# Side-chain swaps in a nanobody against a DUF4890 protein

The target is a DUF4890 domain-containing protein from Sphingobacteriaceae, possibly just one domain of it: MKKYILSIALLLAVATGTFAQQVASAEERAKWLTENSTKGITLTPEQKSKIYAIGLERANAVDALRVEAGEGKKPDAVKMKAIIQKFDAGVSSILSDEQKATLKAKAEEAKAKKAAAGK

The binder is a nanobody, which starts as: QVQLVESGGGLVQAGASLRLSCAASGSTSNNLYDEFGWYRQAPGKQRELVAAIESPFGFTNYADSVKGRFTISRDRAKNMVYLQMNSLKPEDTAVYYCNFDSISLNEDEDSWGQGTQVTVSS

Folding the sequences together gives this model.
Amino acid sequence: MKKYILSIALLLAVATGTFAQQVASAEERAKWLTENSTKGITLTPEQKSKIYAIGLERANAVDALRVEAGEGKKPDAVKMKAIIQKFDAGVSSILSDEQKATLKAKAEEAKAKKAAAGK
Amino acid sequence: QVQLVESGGGLVQAGASLRLSCAASGSTSNNLYDEFGWYRQAPGKQRELVAAIESPFGFTNYADSVKGRFTISRDRAKNMVYLQMNSLKPEDTAVYYCNFDSISLNEDEDSWGQGTQVTVSS
């Protein structure tokens, strides 16, 4: 059973070519985006679910844009920027003003710390 | 803003290899989309993409003319980006530029190095 499941997964990956670069799945990227876009604040379960959903939307849109560009080619920069900025705006609309102020303060603190460490 | 300094260029014969280095220093944004790129510009031509590497997920892109010959890589610990150039051709002759591109709703960065010359003689 386990050997057959592994063989089928490997065959599908090779056939589709989707795993040539060993890049994280859209779901894994969406989870990462959720955790890292709101680092340092506590989310309600509803906020976490909503941010994950738009993170998955971003990840799927990036994948689609890369397919449109063709294997190994750089995606359209204007469209890529729009995808990224749509996600950022979505996070901003889901968070409270207090949560956004906290994130902004933490980002400014981290930027100042990096500048001091880099001389 | 990051500061970018390229090195490793030079004069070589066709078929040779070179490795370009890009040292990144200074303060970076906390954006969730970063990309390092190598671009090149030959005399009288537009600057063109050679290779790019995205962070944090590691997507790479290559110009068709360099696919299979050039490899972009990143050493995060040393804040270095490399371009390994194999099987060099005279048409690879250009000034090579390192680029850092970072995007968010509120803060964008598009920083360039001053370039390093690569000359490939036949």

The site is mostly helical. It offers greasy target side chains such as Trp32, Met80 and Ile84, basic ones such as Arg29, Arg58, Arg66 and Lys81, and a loop bearing Glu71, Lys73 and Lys74.

Every structure and outcome here is a computer prediction, untested in the lab. Numbering runs sequentially along each chain, not by an antibody scheme. Each round alters the current lead, the best nanobody so far, and is compared with it.

## Round 1: Asn30Glu and Leu32Ala

With Asn30Glu and Leu32Ala in CDR1, predicted binding is much weaker. Leu32 rests against target Trp32, Leu33, Asn36 and Ser37, and its backbone hydrogen-bonds to target Arg58. Alanine keeps none of this, and the nanobody moves. Asn30 only grazes the target, so the leucine seems the likelier loss.

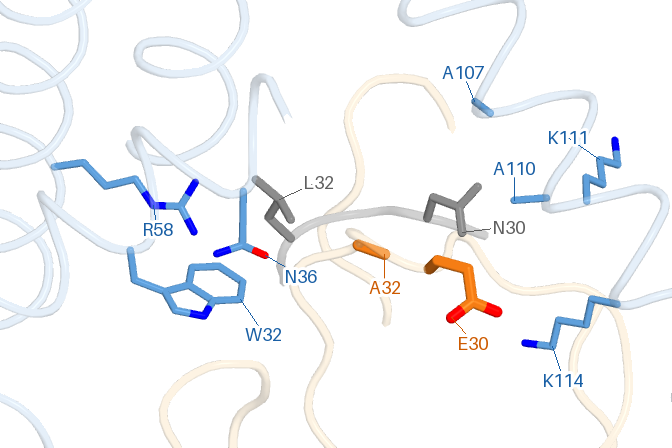
Leu32Ala and Asn30Glu, old side chains gray and new ones orange, with target residues including Trp32, Asn36 and Arg58 in blue. Only one of the repeated predictions is pictured each time, with dashes for its possible hydrogen bonds; the text follows the consensus of the predictions, so the two can differ.

## Round 2: Asp101Glu and Asp108Ile

Asp101Glu and Asp108Ile, both in CDR3, strengthen predicted binding and enter the current lead. Position 101 has no lasting contact either way. Position 108 trades a salt bridge with target Lys81 for nonpolar contact with it. Lysine has a long hydrocarbon stem, which may suit isoleucine.

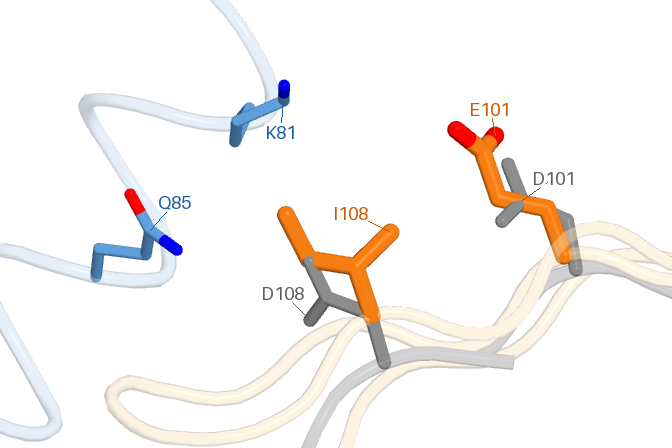
Asp108Ile and Asp101Glu with target Lys81 and Gln85.

## Round 3: Tyr33Ser and Gly58Ser

Tyr33Ser in CDR1 and Gly58Ser in CDR2 leave predicted binding far weaker. Tyrosine lies against target Met80 and Ile84, while little serine just brushes target Arg58 and Ile84. Position 58 loses its faint contacts, and the nanobody resettles. Uncovering that greasy patch is a plausible cost.

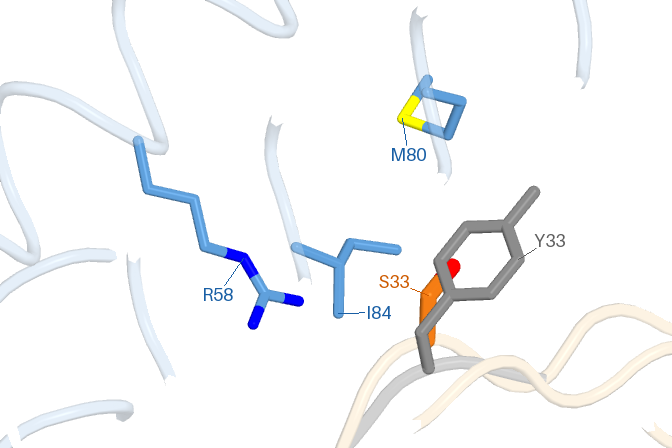
Tyr33Ser with target Arg58, Met80 and Ile84.

## Round 4: Asn30Ser, Phe59Leu and Leu105Arg

Predicted binding weakens sharply with Asn30Ser, Phe59Leu and Leu105Arg. In CDR2, Phe59 leans on target Val23, Arg29 and Arg66; leucine only skims the arginines. Ser30 makes no stable contact. Arg105 in CDR3 forms a salt bridge with target Asp88, but the nanobody repositions, taking its Leu32 off target Trp32 and Leu33.

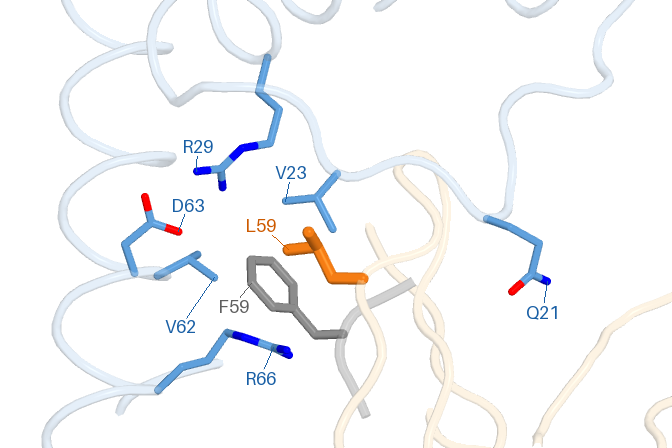
Phe59Leu with target Val23, Arg29 and Arg66.

## Round 5: Phe57Tyr and Asn61Glu

The CDR2 pair Phe57Tyr and Asn61Glu gives much weaker predicted binding. No reliable arrangement emerges, so only the old contacts can be read. Phe57 sits against target Arg29, Trp32 and Leu33, and Asn61 hydrogen-bonds to the backbone of target Lys73. Glutamate cannot donate a hydrogen bond as asparagine can, but either swap could be responsible.

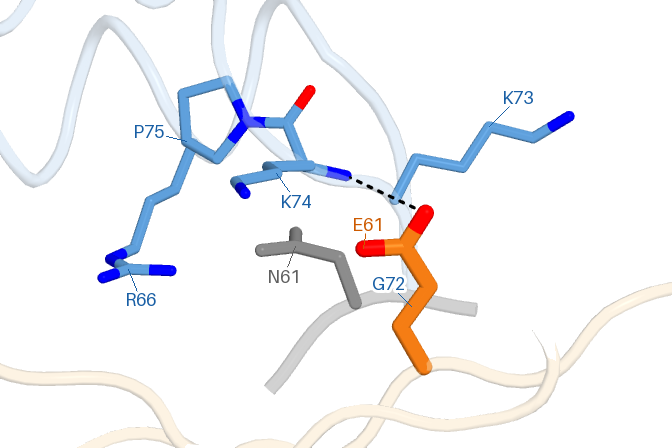
Asn61Glu with target Gly72, Lys73 and Lys74.

## Round 6: Leu32Ala and Phe59Tyr

Leu32Ala with Phe59Tyr makes predicted binding much weaker. Tyr59 adds hydrogen bonds to target Arg29 and Asp63. However, Ala32 retains only its backbone bond to target Arg58, and the nanobody's Asn61 and Lys67 lose bonds to the target loop. The new bonds apparently do not cover those losses.

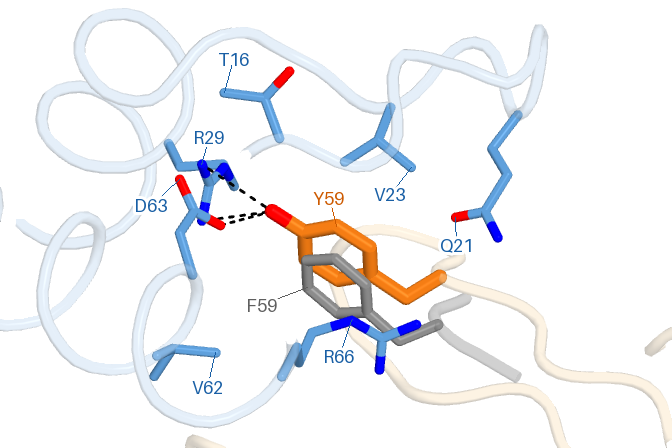
Phe59Tyr with target Val23, Arg29, Asp63 and Arg66.

## Round 7: Thr28Arg and Tyr33Phe

After Thr28Arg and Tyr33Phe in CDR1, predicted binding is far weaker. Phenylalanine preserves the contacts with target Met80 and Ile84. Arg28, though, replaces a hydrogen bond to target Lys114 with a nearby positive charge. Repulsion is a reasonable suspect, although the missing hydroxyl may matter too.

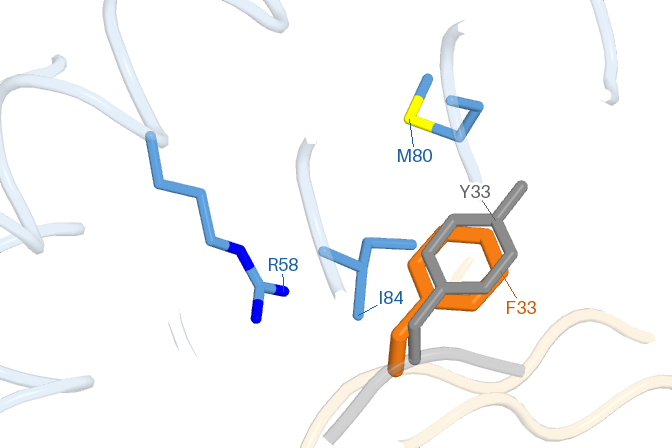
Tyr33Phe with target Arg58, Met80 and Ile84.

## Round 8: Tyr33Arg, Phe59Glu and Leu105Trp

Tyr33Arg, Phe59Glu and Leu105Trp greatly weaken predicted binding. The nanobody can no longer be placed with confidence. Charges replace the rings that meet target Met80, Ile84 and Val23, and a bulky ring replaces the leucine beside target Asp88. Any of these might spoil the fit.

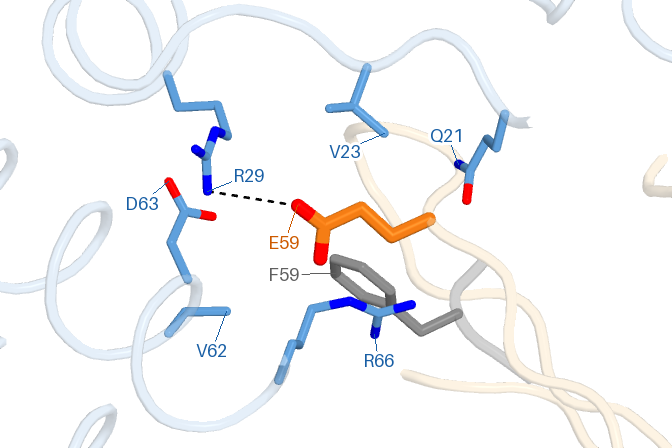
Phe59Glu with target Val23, Arg29 and Arg66.

## Round 9: Phe57Asn, Thr60Asn and Ile108Met

Much weaker predicted binding follows Phe57Asn, Thr60Asn and Ile108Met. The complex is too uncertain to show new contacts. Small, polar asparagine seems a poor substitute for the ring against target Trp32, but Thr60's backbone bond to target Arg66 and Ile108's contact with target Lys81 are also at stake.

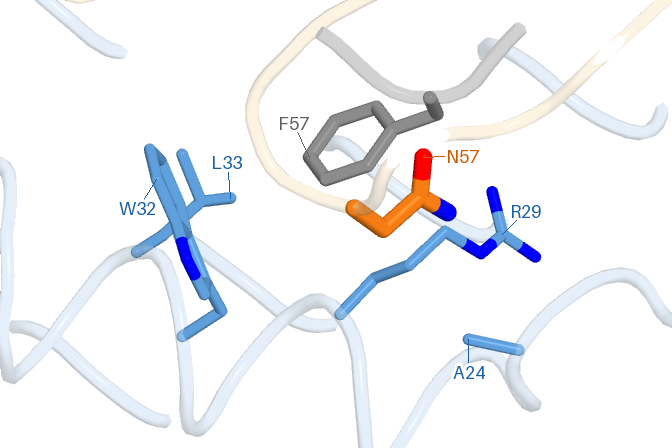
Phe57Asn with target Arg29, Trp32 and Leu33.

## Round 10: Ser55Val and Leu105Ala

With Ser55Val in CDR2 and Leu105Ala in CDR3, predicted binding is stronger, and both carry forward. Position 55 has no persistent contact before or after. Ala105 nestles against target Gln85 and Asp88, its backbone bond moving from the latter to the former.

The nanobody also reseats, perhaps because alanine needs less room. Its Lys67 and Glu101 gain salt bridges to target Glu71 and Lys74, respectively, while its Leu32 leaves target Trp32, Leu33 and Asn36.

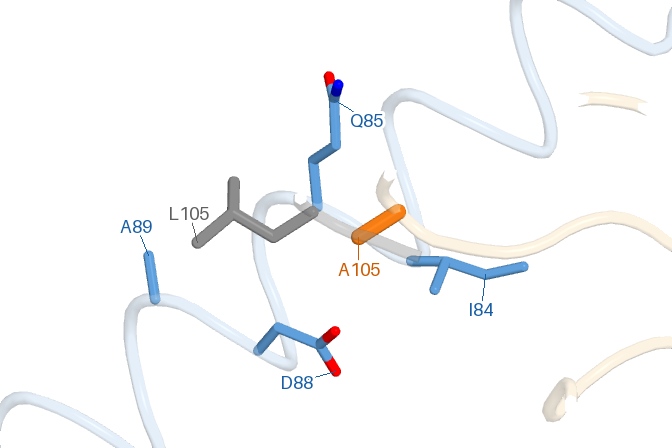
Leu105Ala with target Ile84, Gln85, Asp88 and Ala89.

## Round 11: Phe57Ser and Ser104Thr

Phe57Ser and Ser104Thr weaken predicted binding substantially. Serine still reaches target Trp32 but loses target Arg29, whose flat, charged tip can favor an aromatic neighbor. Position 104 stays marginal. The nanobody shifts, and its framework Tyr39 loses a hydrogen bond to target Lys74.

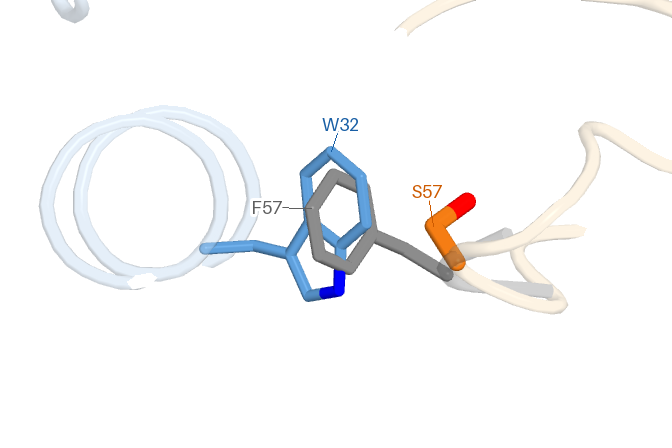
Phe57Ser with target Trp32, the old binder laid onto the new pose.

## Round 12: Leu32Asp and Ser104Tyr

Predicted binding is far weaker with Leu32Asp and Ser104Tyr. In the current lead, Leu32 lies against target Arg58 and Phe87; aspartate engages neither. Tyr104 finds no partner, and the neighboring Ala105 loses target Gln85. Either the new charge or the added bulk could be disruptive.

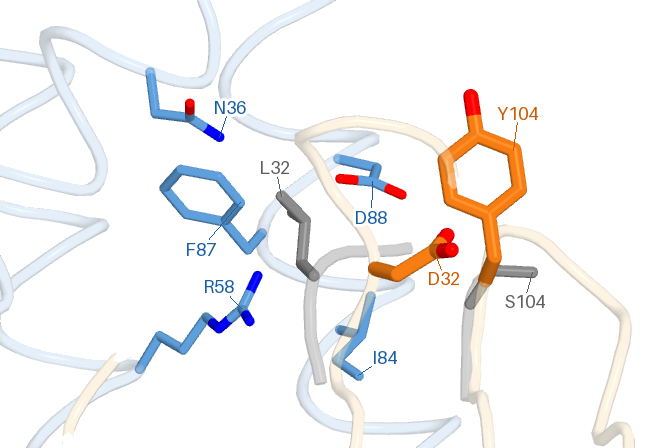
Leu32Asp and Ser104Tyr with target Arg58, Ile84, Phe87 and Asp88.

## Round 13: Asn30Glu, Leu32Ala and Asn106Lys

Asn30Glu, Leu32Ala and Asn106Lys give stronger predicted binding and join the current lead. Glu30 has no settled partner, Ala32 only grazes target Arg58 and Ile84, and Lys106 keeps the backbone bond to target Lys81. The nanobody's Tyr33 gains a hydrogen bond to target Arg66, while bonds to target Lys74 and Lys114 disappear. These contacts do not clearly explain the gain.

The same CDR1 pair was costly in round 1. Leu32 may have become dispensable once it left target Trp32, though Asn106Lys could also contribute.

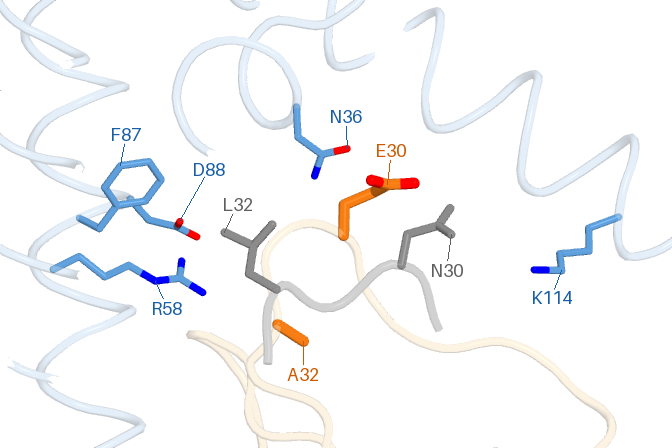
Leu32Ala and Asn30Glu with target Asn36, Arg58, Phe87 and Lys114.

## Round 14: Thr28Ile, Phe59Ile and Asp110Glu

Thr28Ile, Phe59Ile and Asp110Glu leave predicted binding about the same, so the current lead stays. Ile59 keeps phenylalanine's contacts with target Arg29 and Arg66 and adds target Val23. Ile28 brushes target Lys114. Glu110 in CDR3 forms a salt bridge with target Lys74, without evident net benefit.

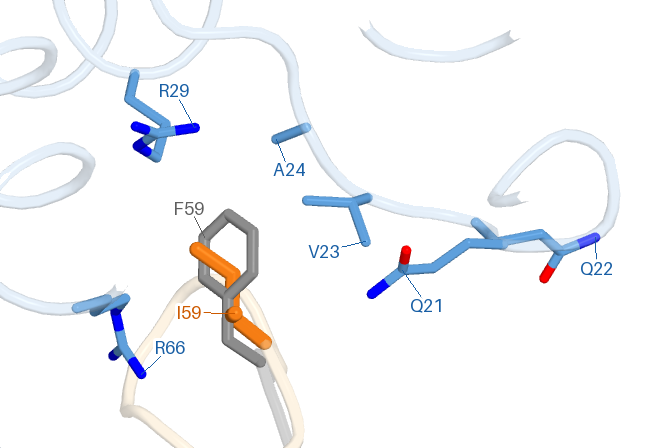
Phe59Ile with target Val23, Arg29 and Arg66.

## Round 15: Thr28Ile and Phe59Ile

With just Thr28Ile and Phe59Ile, predicted binding is again essentially unchanged, and neither is kept. Ile28 has no regular partner, and Ile59 meets the same target residues as in round 14. Position 59 apparently does not require a ring, and omitting Asp110Glu makes little difference.

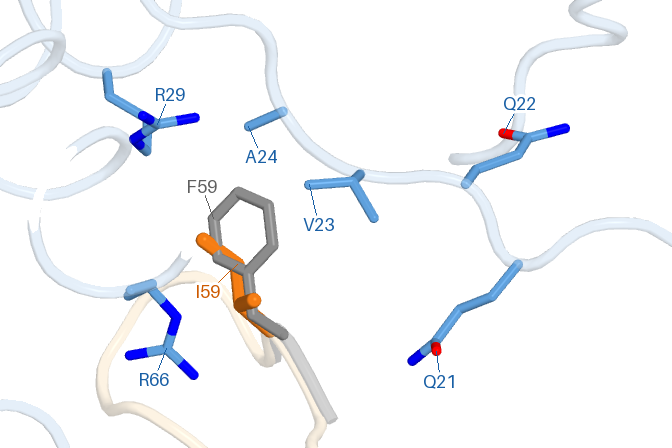
Phe59Ile with target Gln21, Val23, Arg29 and Arg66.

## Round 16: Glu54Ser, Phe59Leu and Asn99Met

Glu54Ser, Phe59Leu and Asn99Met weaken predicted binding. Ser54 drops a faint contact with target Arg66. Leu59 reaches target Val23 and Arg66 but lets go of target Arg29, which isoleucine retained. In CDR3, Met99 gives up asparagine's hydrogen bond to target Lys74. Either of these last two losses might account for the decline.

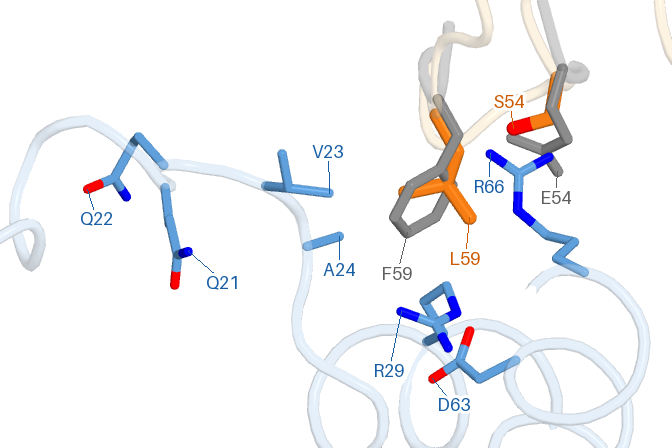
Phe59Leu and Glu54Ser with target Val23, Arg29 and Arg66.

## Round 17: Asn61Ile and Glu107Pro

Predicted binding becomes much weaker with Asn61Ile and Glu107Pro. Asn61 hydrogen-bonds to the backbone of target Gly72 and Lys73. Isoleucine touches that loop, but its side chain cannot make such bonds. Pro107 loses a light contact with target Lys81 and may also constrain CDR3.

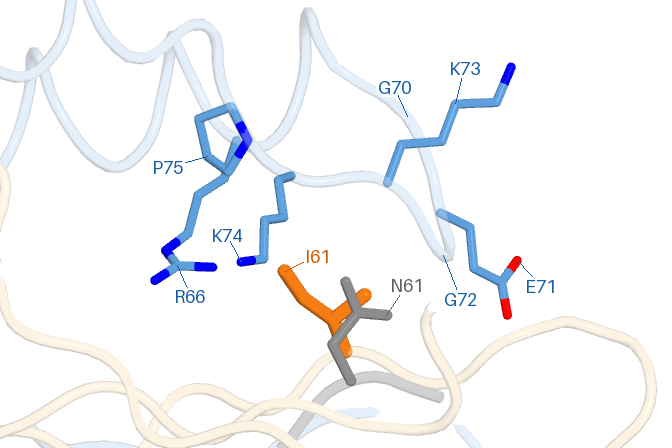
Asn61Ile with target Glu71, Gly72, Lys73 and Lys74.

## The final design

The best design comes from round 13 and carries Asn30Glu, Leu32Ala, Ser55Val, Asp101Glu, Leu105Ala, Asn106Lys and Asp108Ile. Its predicted binding is far stronger than the starting nanobody's, with a confidently modelled interface.

Its sequence is: QVQLVESGGGLVQAGASLRLSCAASGSTSENAYDEFGWYRQAPGKQRELVAAIEVPFGFTNYADSVKGRFTISRDRAKNMVYLQMNSLKPEDTAVYYCNFESISAKEIEDSWGQGTQVTVSS

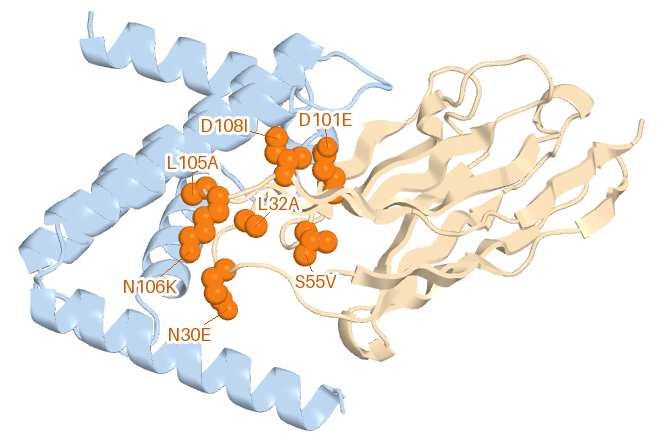
The final complex, target pale blue and binder pale orange, with side chains that differ from the start as orange spheres.

## What this target wants

Because swaps came in groups, these preferences are inferences. The predictions favor large, water-avoiding side chains along the target's helices: Tyr33 against target Val62, Met80 and Arg66, Phe57 against target Arg29 and Trp32, and phenylalanine or isoleucine at 59 against target Arg29 and Arg66. In CDR3, they favor Ile103 and Ile108 around target Ala77 and Lys81, and a small Ala105 beside target Gln85.

The target's loop appears to suit polar partners: Asn61 for its backbone, Asn99 for target Lys74 and Lys67 for target Glu71.

The predictions argue against small or charged residues at 33, replacing Phe57 or Asn61, and positive charge near target Lys114. Position 32 depends on context, with leucine apparently valuable while it meets target Trp32. An extra salt bridge is no guarantee of stronger predicted binding.